Coq7 family proteins take part in ubiquinone synthesis, and the target here was the one from Neorickettsia. Its site poses a mixed chemical problem. Lysines, arginines and a histidine ring an oily patch of isoleucines, with tyrosine, serine and glutamine between them. A binder must cover the oily part without leaving the charged and polar groups unanswered. All structures and binding effects described here are computed predictions, not laboratory findings.

Target sequence: MKAGPLIERILRVNHAGESAAVYIYRGQLRGLKNNPEKRELIYEMMKTEQKHLQFFHSQIIQLRARPTILLGVWKGIAFGVGYLSAKAGIQVAMSCTAAIEDTIDRHYQKQIKFLTKVKPNEPQLLEKIVQFHQEEVEHKDIGLANEAKKAPFHSIITGVVSLGCRVGIFIAEKI

Starting binder sequence: SREELLFEIKEKIIEVKIKMFENGEISFNDIYFLKYLIDYFDDLVIFGEDNEEEPEEFLKLLEEL

Structure prediction before any mutation:
């Protein structure tokens, strides 16, 4: 059973986004030192993203879709961003997390609105995207509650990260 | 065990690769699908938790191919 172009595009973009999220957190865990409380927090957020990724992974295989051809590049960029943000300090790491989750939140909102109108023959997909959207909002709130706004250059970090994520989404929609 | 599951997964991916080459025509999407299976296996080995849950699920998905 093969996905149609609409479902394949959604799977490709969401799989790329969840893969990036997991690798950002892996980079943050590698770069963050001497902060067991924040490391545990980041680890739990990573586990949630891994569950999201697992759903899109299974859908790609079951529906014979393909991931973005730039998946390895996005994993590498995401890991580097996560690592450097954590090396710069917990405030920068949380600022980066909040910006990423805000972008994902807005992306899922657009997808939910679109899928509610189109009502594709994949009812489980909308249900899962709604669930994942709620969990991403929770992660954004965690980042904001954990010193994200205290980061030096928080507004610049938010702008750069949001732009990078939006570029990544645009590219994953195409290839 | 986890190690036995990972071995079975590796063997199954090789079977998929062999079937693709035997069929003669390999599309761009087929190459990237195979690459994805290999990359996911590598991630599972490097970053996977020490349990059988994720390997069992991956193997089940591969067996449906």
């Amino acid at each position: 059973m093969k996905a149609g172009p609409l479902i394949e595009r959604i799977l490709r973009v969401n799989h790329a986004g969840e893969s990036a999220a997991v690798y950002i957190y892996r980079g943050q865990l590698r770069g963050l030192k001497n902060n067991p409380e924040k490391r545990e927090l980041i680890y739990e957020m990573m586990k949630t993203e891994q569950k999201h990724l697992q759903f899109f992974h299974s859908q790609i295989i079951q529906l014979r879709a393909r991931p973005t051809i730039l998946l390895g590049v996005w994993k590498g960029i995401a890991f580097g961003v996560g690592y450097l943000s954590a090396k710069a300090g917990i405030q920068v790491a949380m600022s980066c997390t909040a910006a990423i989750e805000d972008t994902i939140d807005r992306h899922y909102q657009k997808q939910i609105k679109f899928l509610t109108k189109v009502k594709p023959n994949e009812p489980q997909l909308l249900e899962k995207i709604v669930q994942f959207h709620q969990e991403e909002v929770e992660h954004k709130d965690i980042g904001l509650a954990n010193e994200a706004k205290k980061a030096p250059f928080h507004s610049i970090i938010t702008g750069v990260v949001s732009l990078g994520c939006r570029v990544g989404i645009f590219i994953a929609e195409k290839i | 065990s986890r190690e036995e599951l990972l071995f079975e997964i590796k063997e199954k991916i090789i079977e998929v690769k062999i079937k693709m080459f035997e069929n003669g025509e390999i599309s761009f999407n087929d190459i990237y699908f195979l690459k994805y299976l290999i990359d996911y296996f590598d991630d599972l080995v490097i970053f996977g938790e020490d349990n059988e849950e994720e390997p069992e699920e991956f193997l089940k998905l591969l067996e449906e191919l």

The starting binder, a 65-residue helical minibinder, mainly used its second and third helices. In the model, its Phe28 and Tyr32 packed on target Ile69, while Phe33, Leu37, Phe58, Leu61 and Leu65 covered Ile61. Tyr36 and Tyr40 met His57. Asp43 paired with Lys75 and hydrogen-bonded to Tyr23, Phe47 packed on Tyr23 and Arg26, and Glu49 paired with Lys47. This design was the first template.

## Round 1: Phe28 to Leu, Phe58 to Met

Phe28, on helix 2, packed on target Ile69. Phe58, on helix 3, packed on His57 and Ile61. The paired replacement was predicted to stabilize the complex plainly, and it became the template. Neither new side chain held a steady contact, but binder Tyr36 and Tyr40 now packed on Ile61, and Asp43 gained a salt bridge with Arg26. The benefit may have come from this resettling around smaller side chains; the two edits cannot be separated.

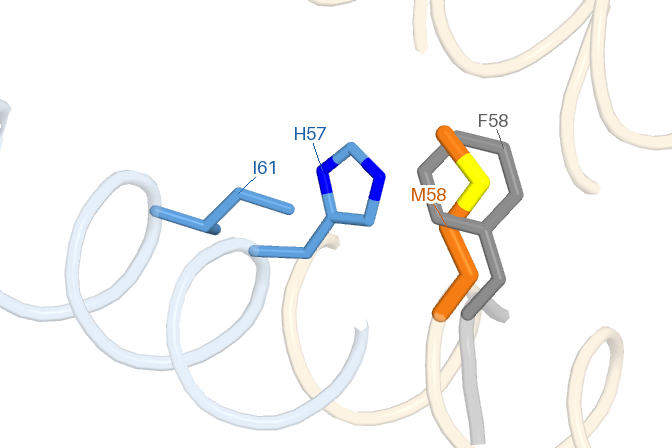
Phe58 to Met near target His57 and Ile61, with the old side chain gray, the new one orange and the target blue. Each close-up shows one of several predicted models, with close polar atoms joined by dashes; only those that persist from model to model count as bonds in the text.

## Round 2: Leu28 to Phe, Phe47 to Tyr, Leu61 to Asp

Leu28 had no steady partner. Phe47, late in helix 2, packed on target Tyr23 and Arg26, and Leu61, on helix 3, packed on Ser58, Ile61 and Gln62. Together the replacements were predicted to destabilize the complex strongly, and the template stayed. The variant had no dependable modelled placement, so its new contacts are unknown and the loss cannot be assigned to one edit.

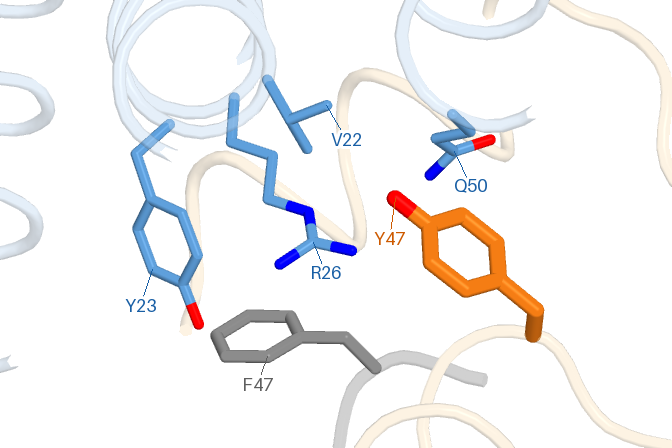
Phe47 to Tyr laid onto the earlier design's pose, near target Val22, Tyr23, Arg26 and Gln50.

## Round 3: Leu28 to Phe, Asp39 to Ser, Leu61 to Asp

Two replacements recurred, joined by one at Asp39, a helix 2 residue that only grazed target Lys75. Leu61 still packed on Ser58, Ile61 and Gln62. The modelled interface deteriorated greatly, leaving the template in place. Again no reliable pose emerged. The edits shared with round 2 fell under suspicion, but neither had been tested alone.

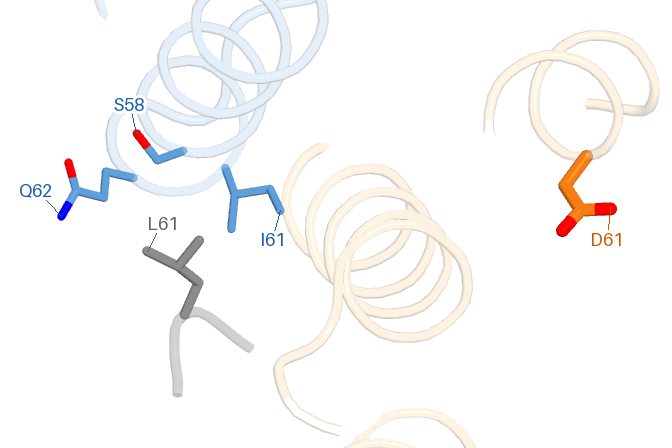
Leu61 to Asp laid onto the earlier design's pose, near target Ser58, Ile61 and Gln62.

## Round 4: Tyr32 to Leu, Glu49 to Leu

Tyr32, on helix 2, packed on target Arg66 and Ile69. Glu49, in the loop after that helix, lay loosely near Tyr43, Lys47 and Gln50. The double replacement made a far poorer predicted binder and was not kept. Its contacts could not be modelled with confidence. One likely factor was the removal of an acid near Lys47, where leucine offers no charge.

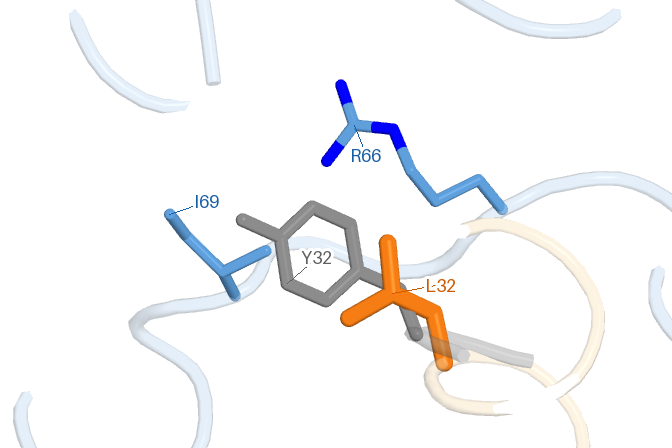
Tyr32 to Leu beside target Arg66 and Ile69.

## Round 5: Glu49 to Thr, Glu54 to Lys, Glu57 to Asp

Glu49 kept its loose position near target Lys47. On helix 3, Glu54 packed on the target's Gln54, and Glu57 hydrogen-bonded to that same glutamine. The combination was predicted to be strongly deleterious, and the template held. No trustworthy pose was available. Two acids had been lost, one of them to a lysine, which probably suited this basic surface poorly.

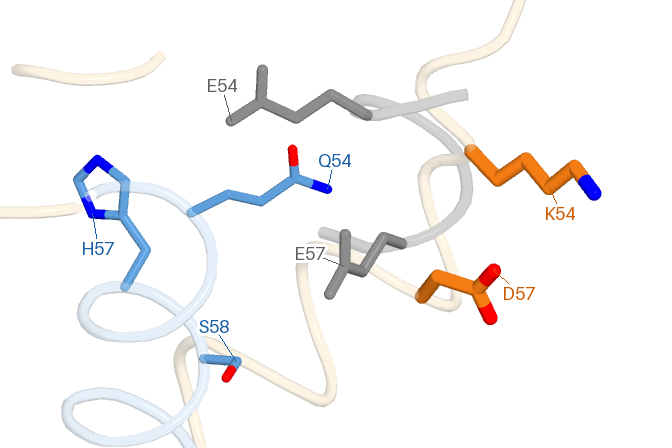
Glu54 to Lys and Glu57 to Asp laid onto the earlier design's pose, near target Gln54, His57 and Ser58.

## Round 6: Glu11 to Ile, Asp42 to Lys, Asp43 to Glu

Glu11, on helix 1, and Asp42, on helix 2, had no steady target contacts. Asp43 hydrogen-bonded to target Tyr23 and formed a salt bridge with Arg26. These replacements were predicted to destabilize the complex by a wide margin, so none was carried forward. The new interface could not be resolved. Glutamate keeps the charge of aspartate but is longer, which may have disturbed a close-fitting pair; the lysine and isoleucine may also have contributed.

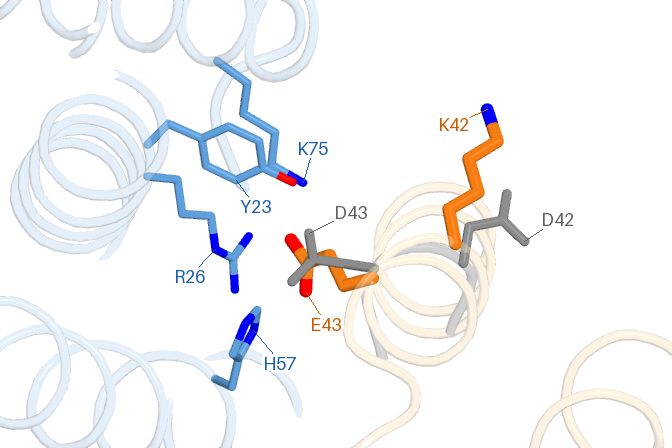
Asp42 to Lys and Asp43 to Glu laid onto the earlier design's pose, near target Tyr23, Arg26, His57 and Lys75.

## Round 7: Tyr36 to Gly, Asp39 to Ser, Glu57 to Gln

Tyr36, in mid-helix 2, packed on target His15, His57, Ile60, Ile61 and Pro67 and hydrogen-bonded to His57. Asp39 grazed Lys75, and Glu57 hydrogen-bonded to Gln54. The modelled interface improved plainly, and all three replacements entered the template. Gly36 kept only faint contact with His57 and Pro67, and Gln57 lay loosely by Ser58. Ser39, however, hydrogen-bonded to Lys75, while Phe47 added packing on Val22 and Gln50. Asp43 exchanged its Tyr23 and Arg26 contacts for a hydrogen bond to His57. These gains may have offset the lost tyrosine, though the contacts do not fully explain the result.

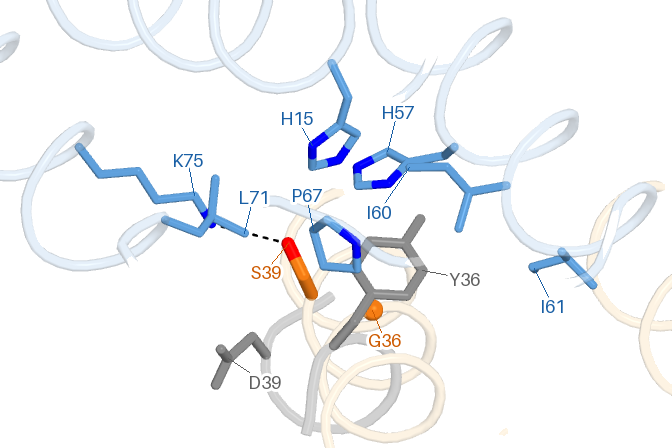
Tyr36 to Gly and Asp39 to Ser among target His15, His57, Ile60, Ile61, Pro67, Leu71 and Lys75.

## Round 8: Gly36 to Met, Phe47 to Leu

Gly36 barely met the target. Phe47 packed on target Val22, Tyr23, Arg26 and Gln50. The pair was a plainly poorer predicted binder, and the template was unchanged. Met36 did pack on Ile60 and Pro67, but Leu47 retained only Arg26 and Gln50. Losing an aromatic ring beside Tyr23 and Arg26 probably cost more than the methionine returned, although the edits were made together.

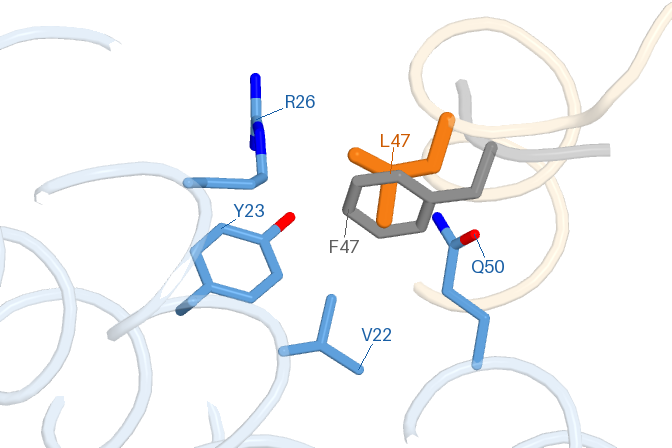
Phe47 to Leu near target Val22, Tyr23, Arg26 and Gln50.

## Round 9: Tyr40 to Leu, Ile46 to Glu, Leu61 to Trp

Tyr40, on helix 2, packed on target His57 and Ile61. Ile46 lightly touched Tyr23 and Arg26, and Leu61 packed on Ser58. A large predicted destabilization followed, and the template remained. With no settled pose, the new contacts stayed unknown. Leucine lacks the ring and hydroxyl of Tyr40, a possible part of the loss.

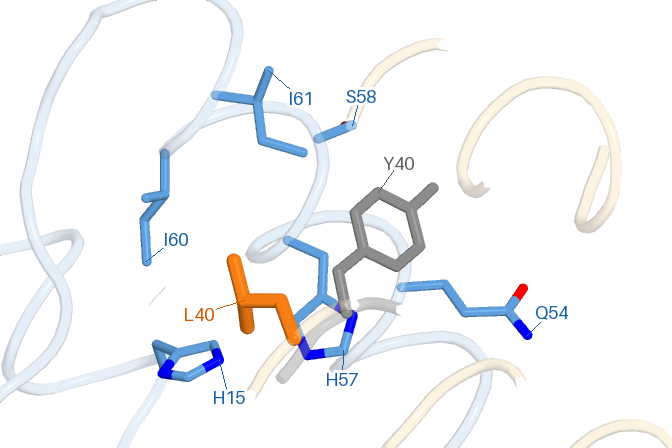
Tyr40 to Leu near target His15, Gln54, His57, Ser58, Ile60 and Ile61.

## Round 10: Tyr40 to Gln, Asp43 to Glu

Tyr40 again covered target His57 and Ile61. Asp43 packed on and hydrogen-bonded to His57 and paired with Lys75. The two replacements were predicted to be highly deleterious, so both were dropped. The model did not settle on an interface. Glutamine is polar and has no ring, a plausible handicap against Ile61, while the longer acid at position 43 may have added to the damage.

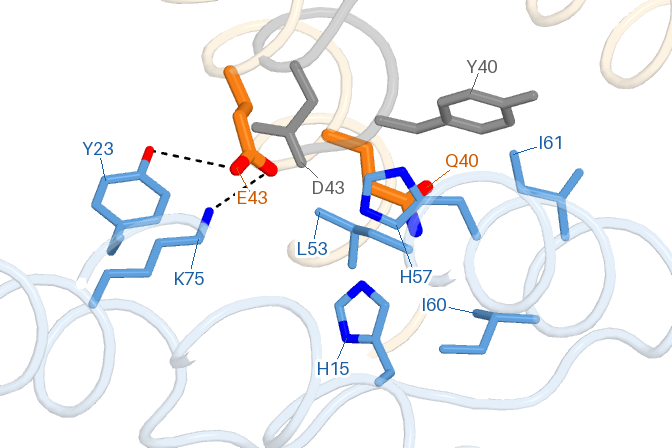
Tyr40 to Gln and Asp43 to Glu near target His15, Tyr23, Leu53, His57, Ile60, Ile61 and Lys75.

## Round 11: Tyr32 to Ala, Ile46 to Met, Leu65 to Ala

Tyr32 packed on target Arg66 and Ile69, Ile46 grazed Tyr23 and Arg26, and Leu65, at the chain's end, packed on Ile61 and Arg64. Overall, the replacements were predicted to be neutral, and the template was retained. Ala32 still packed on Ile69, while Met46 and Ala65 made only slight contact. Phe33 lost its packing on Ile61 and Arg64, but Leu28 gained Ile69, Asn29 gained Arg66 and Leu61 gained Gln62. Such compensation may account for the balance.

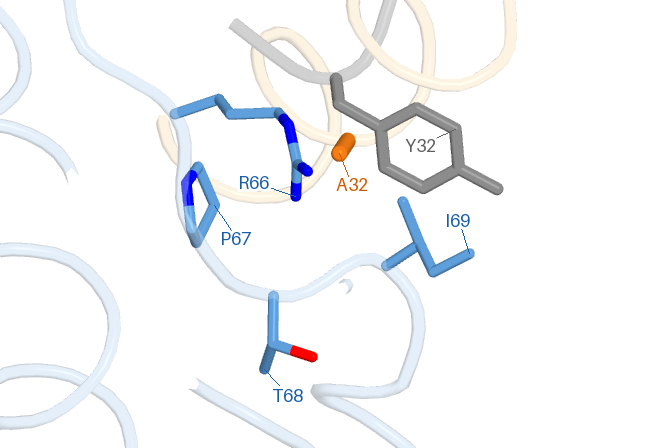
Tyr32 to Ala near target Arg66, Pro67, Thr68 and Ile69.

## Round 12: Ile18 to Lys, Phe47 to Tyr, Leu61 to Asp

Ile18, on helix 1, had no steady target contact. Phe47 packed on target Val22, Tyr23, Arg26 and Gln50, and Leu61 on Ser58. This trio was a far better predicted binder and became the template. Lys18 still made no steady contact. Tyr47 kept its packing on Tyr23 and Arg26, and Asp61 hydrogen-bonded to Ser58 and Gln62 while packing on both and on Ile61. Asp43 returned to Tyr23. The polar partners of Asp61 offer a likely reason for part of the gain, but the three edits were not isolated.

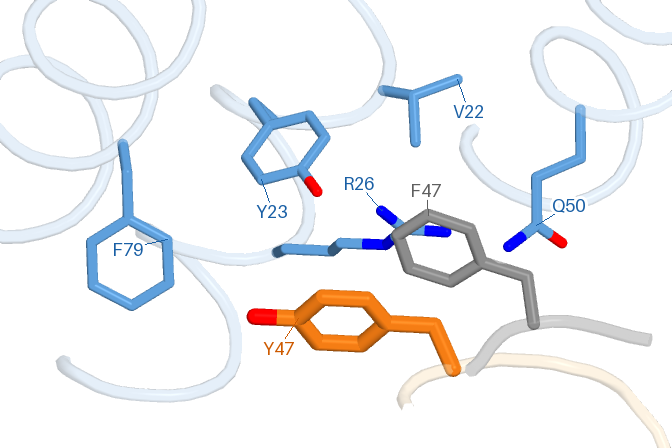
Phe47 to Tyr near target Val22, Tyr23, Arg26, Gln50 and Phe79.

## Round 13: Lys19 to Glu, Tyr47 to Phe, Asp61 to Asn

Lys19, on helix 1, had no steady target contact. Tyr47 packed on target Tyr23 and Arg26, and Asp61 held its hydrogen bonds to Ser58 and Gln62. The modelled interface worsened severely, and the template stood. No firm pose showed where the new side chains went. Asparagine is polar but lacks aspartate's charge, which may have mattered; the other two edits could equally have contributed.

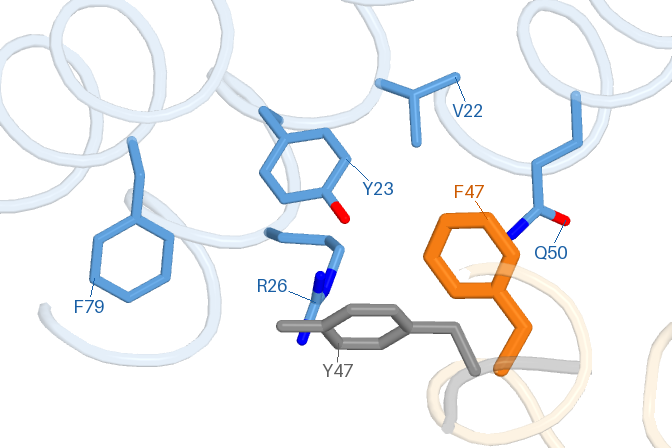
Tyr47 to Phe near target Val22, Tyr23, Arg26, Gln50 and Phe79.

## Round 14: Asp30 to Asn, Glu54 to Ile, Leu65 to Arg

Asp30, on helix 2, formed a salt bridge with target Arg64. Glu54 packed on Gln54, and Leu65 on Ile61. The set was predicted to destabilize the complex heavily and was set aside. Here the pose was clear: Asn30 and Ile54 had no steady partners. The Arg65 side chain hydrogen-bonded to the backbone of Ile60 and Ala65, yet lay close to the like charge of Arg64. Losing an acid and adding a base near Arg64 probably outweighed those new bonds.

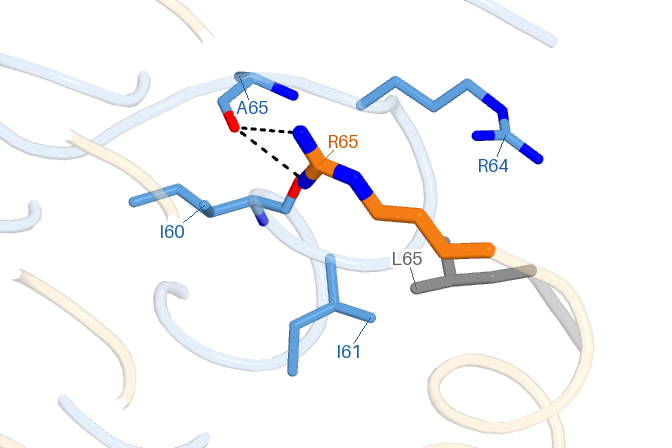
Leu65 to Arg near target Ile60, Ile61, Arg64 and Ala65.

## Round 15: Ser39 to Asp, Asp43 to Glu, Glu52 to Asp

Ser39 hydrogen-bonded to target Lys75. Asp43 contacted Tyr23 and paired with Lys75, whereas Glu52, on helix 3, had no steady contact. Together these replacements were predicted to be very harmful, and the template did not change. The resulting contacts were unresolved. All three new residues were acids, so lost charge cannot explain the result; the altered length at position 43 is one possibility.

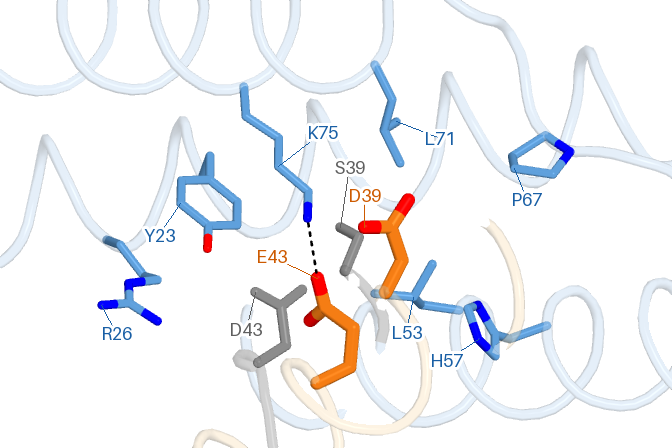
Ser39 to Asp and Asp43 to Glu near target Tyr23, Arg26, Leu53, His57, Pro67, Leu71 and Lys75.

## Round 16: Tyr32 to Phe, Asp43 to Gln, Glu54 to Gln

Tyr32 packed on target Arg66 and Ile69, Asp43 bonded to Tyr23 and Lys75, and Glu54 packed on Gln54. The triple variant was a much poorer predicted binder, and the template was kept. It lacked a convincing pose. Glutamine cannot form the salt bridge that Asp43 made with Lys75, a likely contributor.

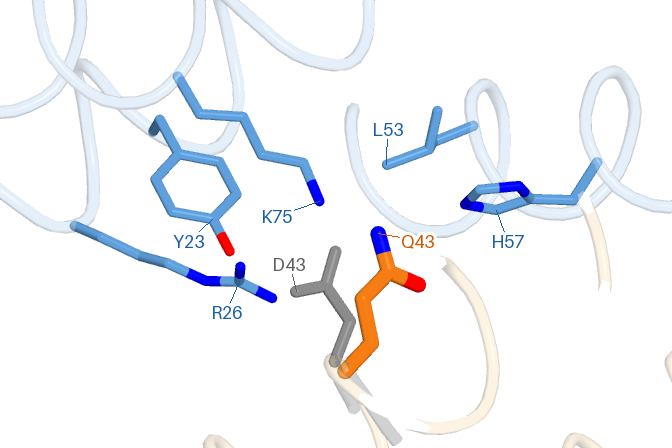
Asp43 to Gln laid onto the earlier design's pose, near target Tyr23, Arg26, Leu53, His57 and Lys75.

## Round 17: Phe33 to Val, Ser39 to Thr, Glu54 to Lys

Phe33, on helix 2, packed on target Ile61 and Arg64. Ser39 hydrogen-bonded to Lys75, and Glu54 packed on Gln54. The complex was predicted to be strongly destabilized, and the template was left as it was. Its new contacts could not be established. Valine is smaller than phenylalanine and has no ring, so poorer cover of Ile61 is a reasonable inference, though not an isolated cause.

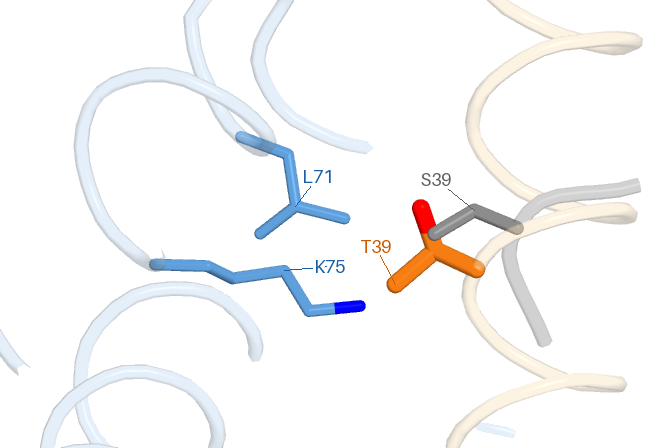
Ser39 to Thr near target Leu71 and Lys75.

## The final design and what the site favors

The best predicted binder overall was the round 12 design, with a large computed improvement over the start.

Final binder sequence: SREELLFEIKEKIIEVKKKMFENGEISLNDIYFLKGLISYFDDLVIYGEDNEEEPEQMLKDLEEL

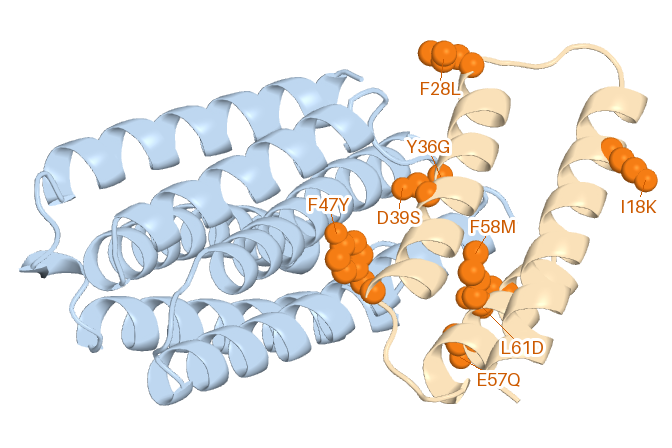
The whole final complex, with the target pale blue, the binder pale orange and the side chains changed from the start shown as orange spheres.

The predictions favor a binder that covers the oily patch and answers the charges around it. Phe33, Leu37 and Tyr40 cover target Ile61, and Tyr40 also meets His57. Both nonaromatic replacements at position 40 accompanied large losses. Position 47 favors an aromatic residue against Tyr23 and Arg26, with tyrosine present in the best design.

Acids matter around this rim. Asp30 faces Arg64, Asp43 faces Tyr23 and Lys75, and Glu49 faces Lys47. Every replacement of Asp43, even by glutamate, came with a large predicted loss, though never alone. Glu54 showed the same pattern. Asp61 suits Ser58 and Gln62 in the final setting, but the same residue appeared in two failed combinations with Phe28, so its value may depend on its surroundings.

More contact was not always better: Gly36 belonged to an improved design despite losing much packing. Ser39 is favored for its bond to Lys75, while Tyr32 and Leu65 tolerated alanine in one neutral combination. The predictions advise against adding positive charge near Arg64, removing rim acids, or trimming the aromatic residues at positions 33, 40 and 47. Because the edits came in groups, these remain leads for single-residue tests.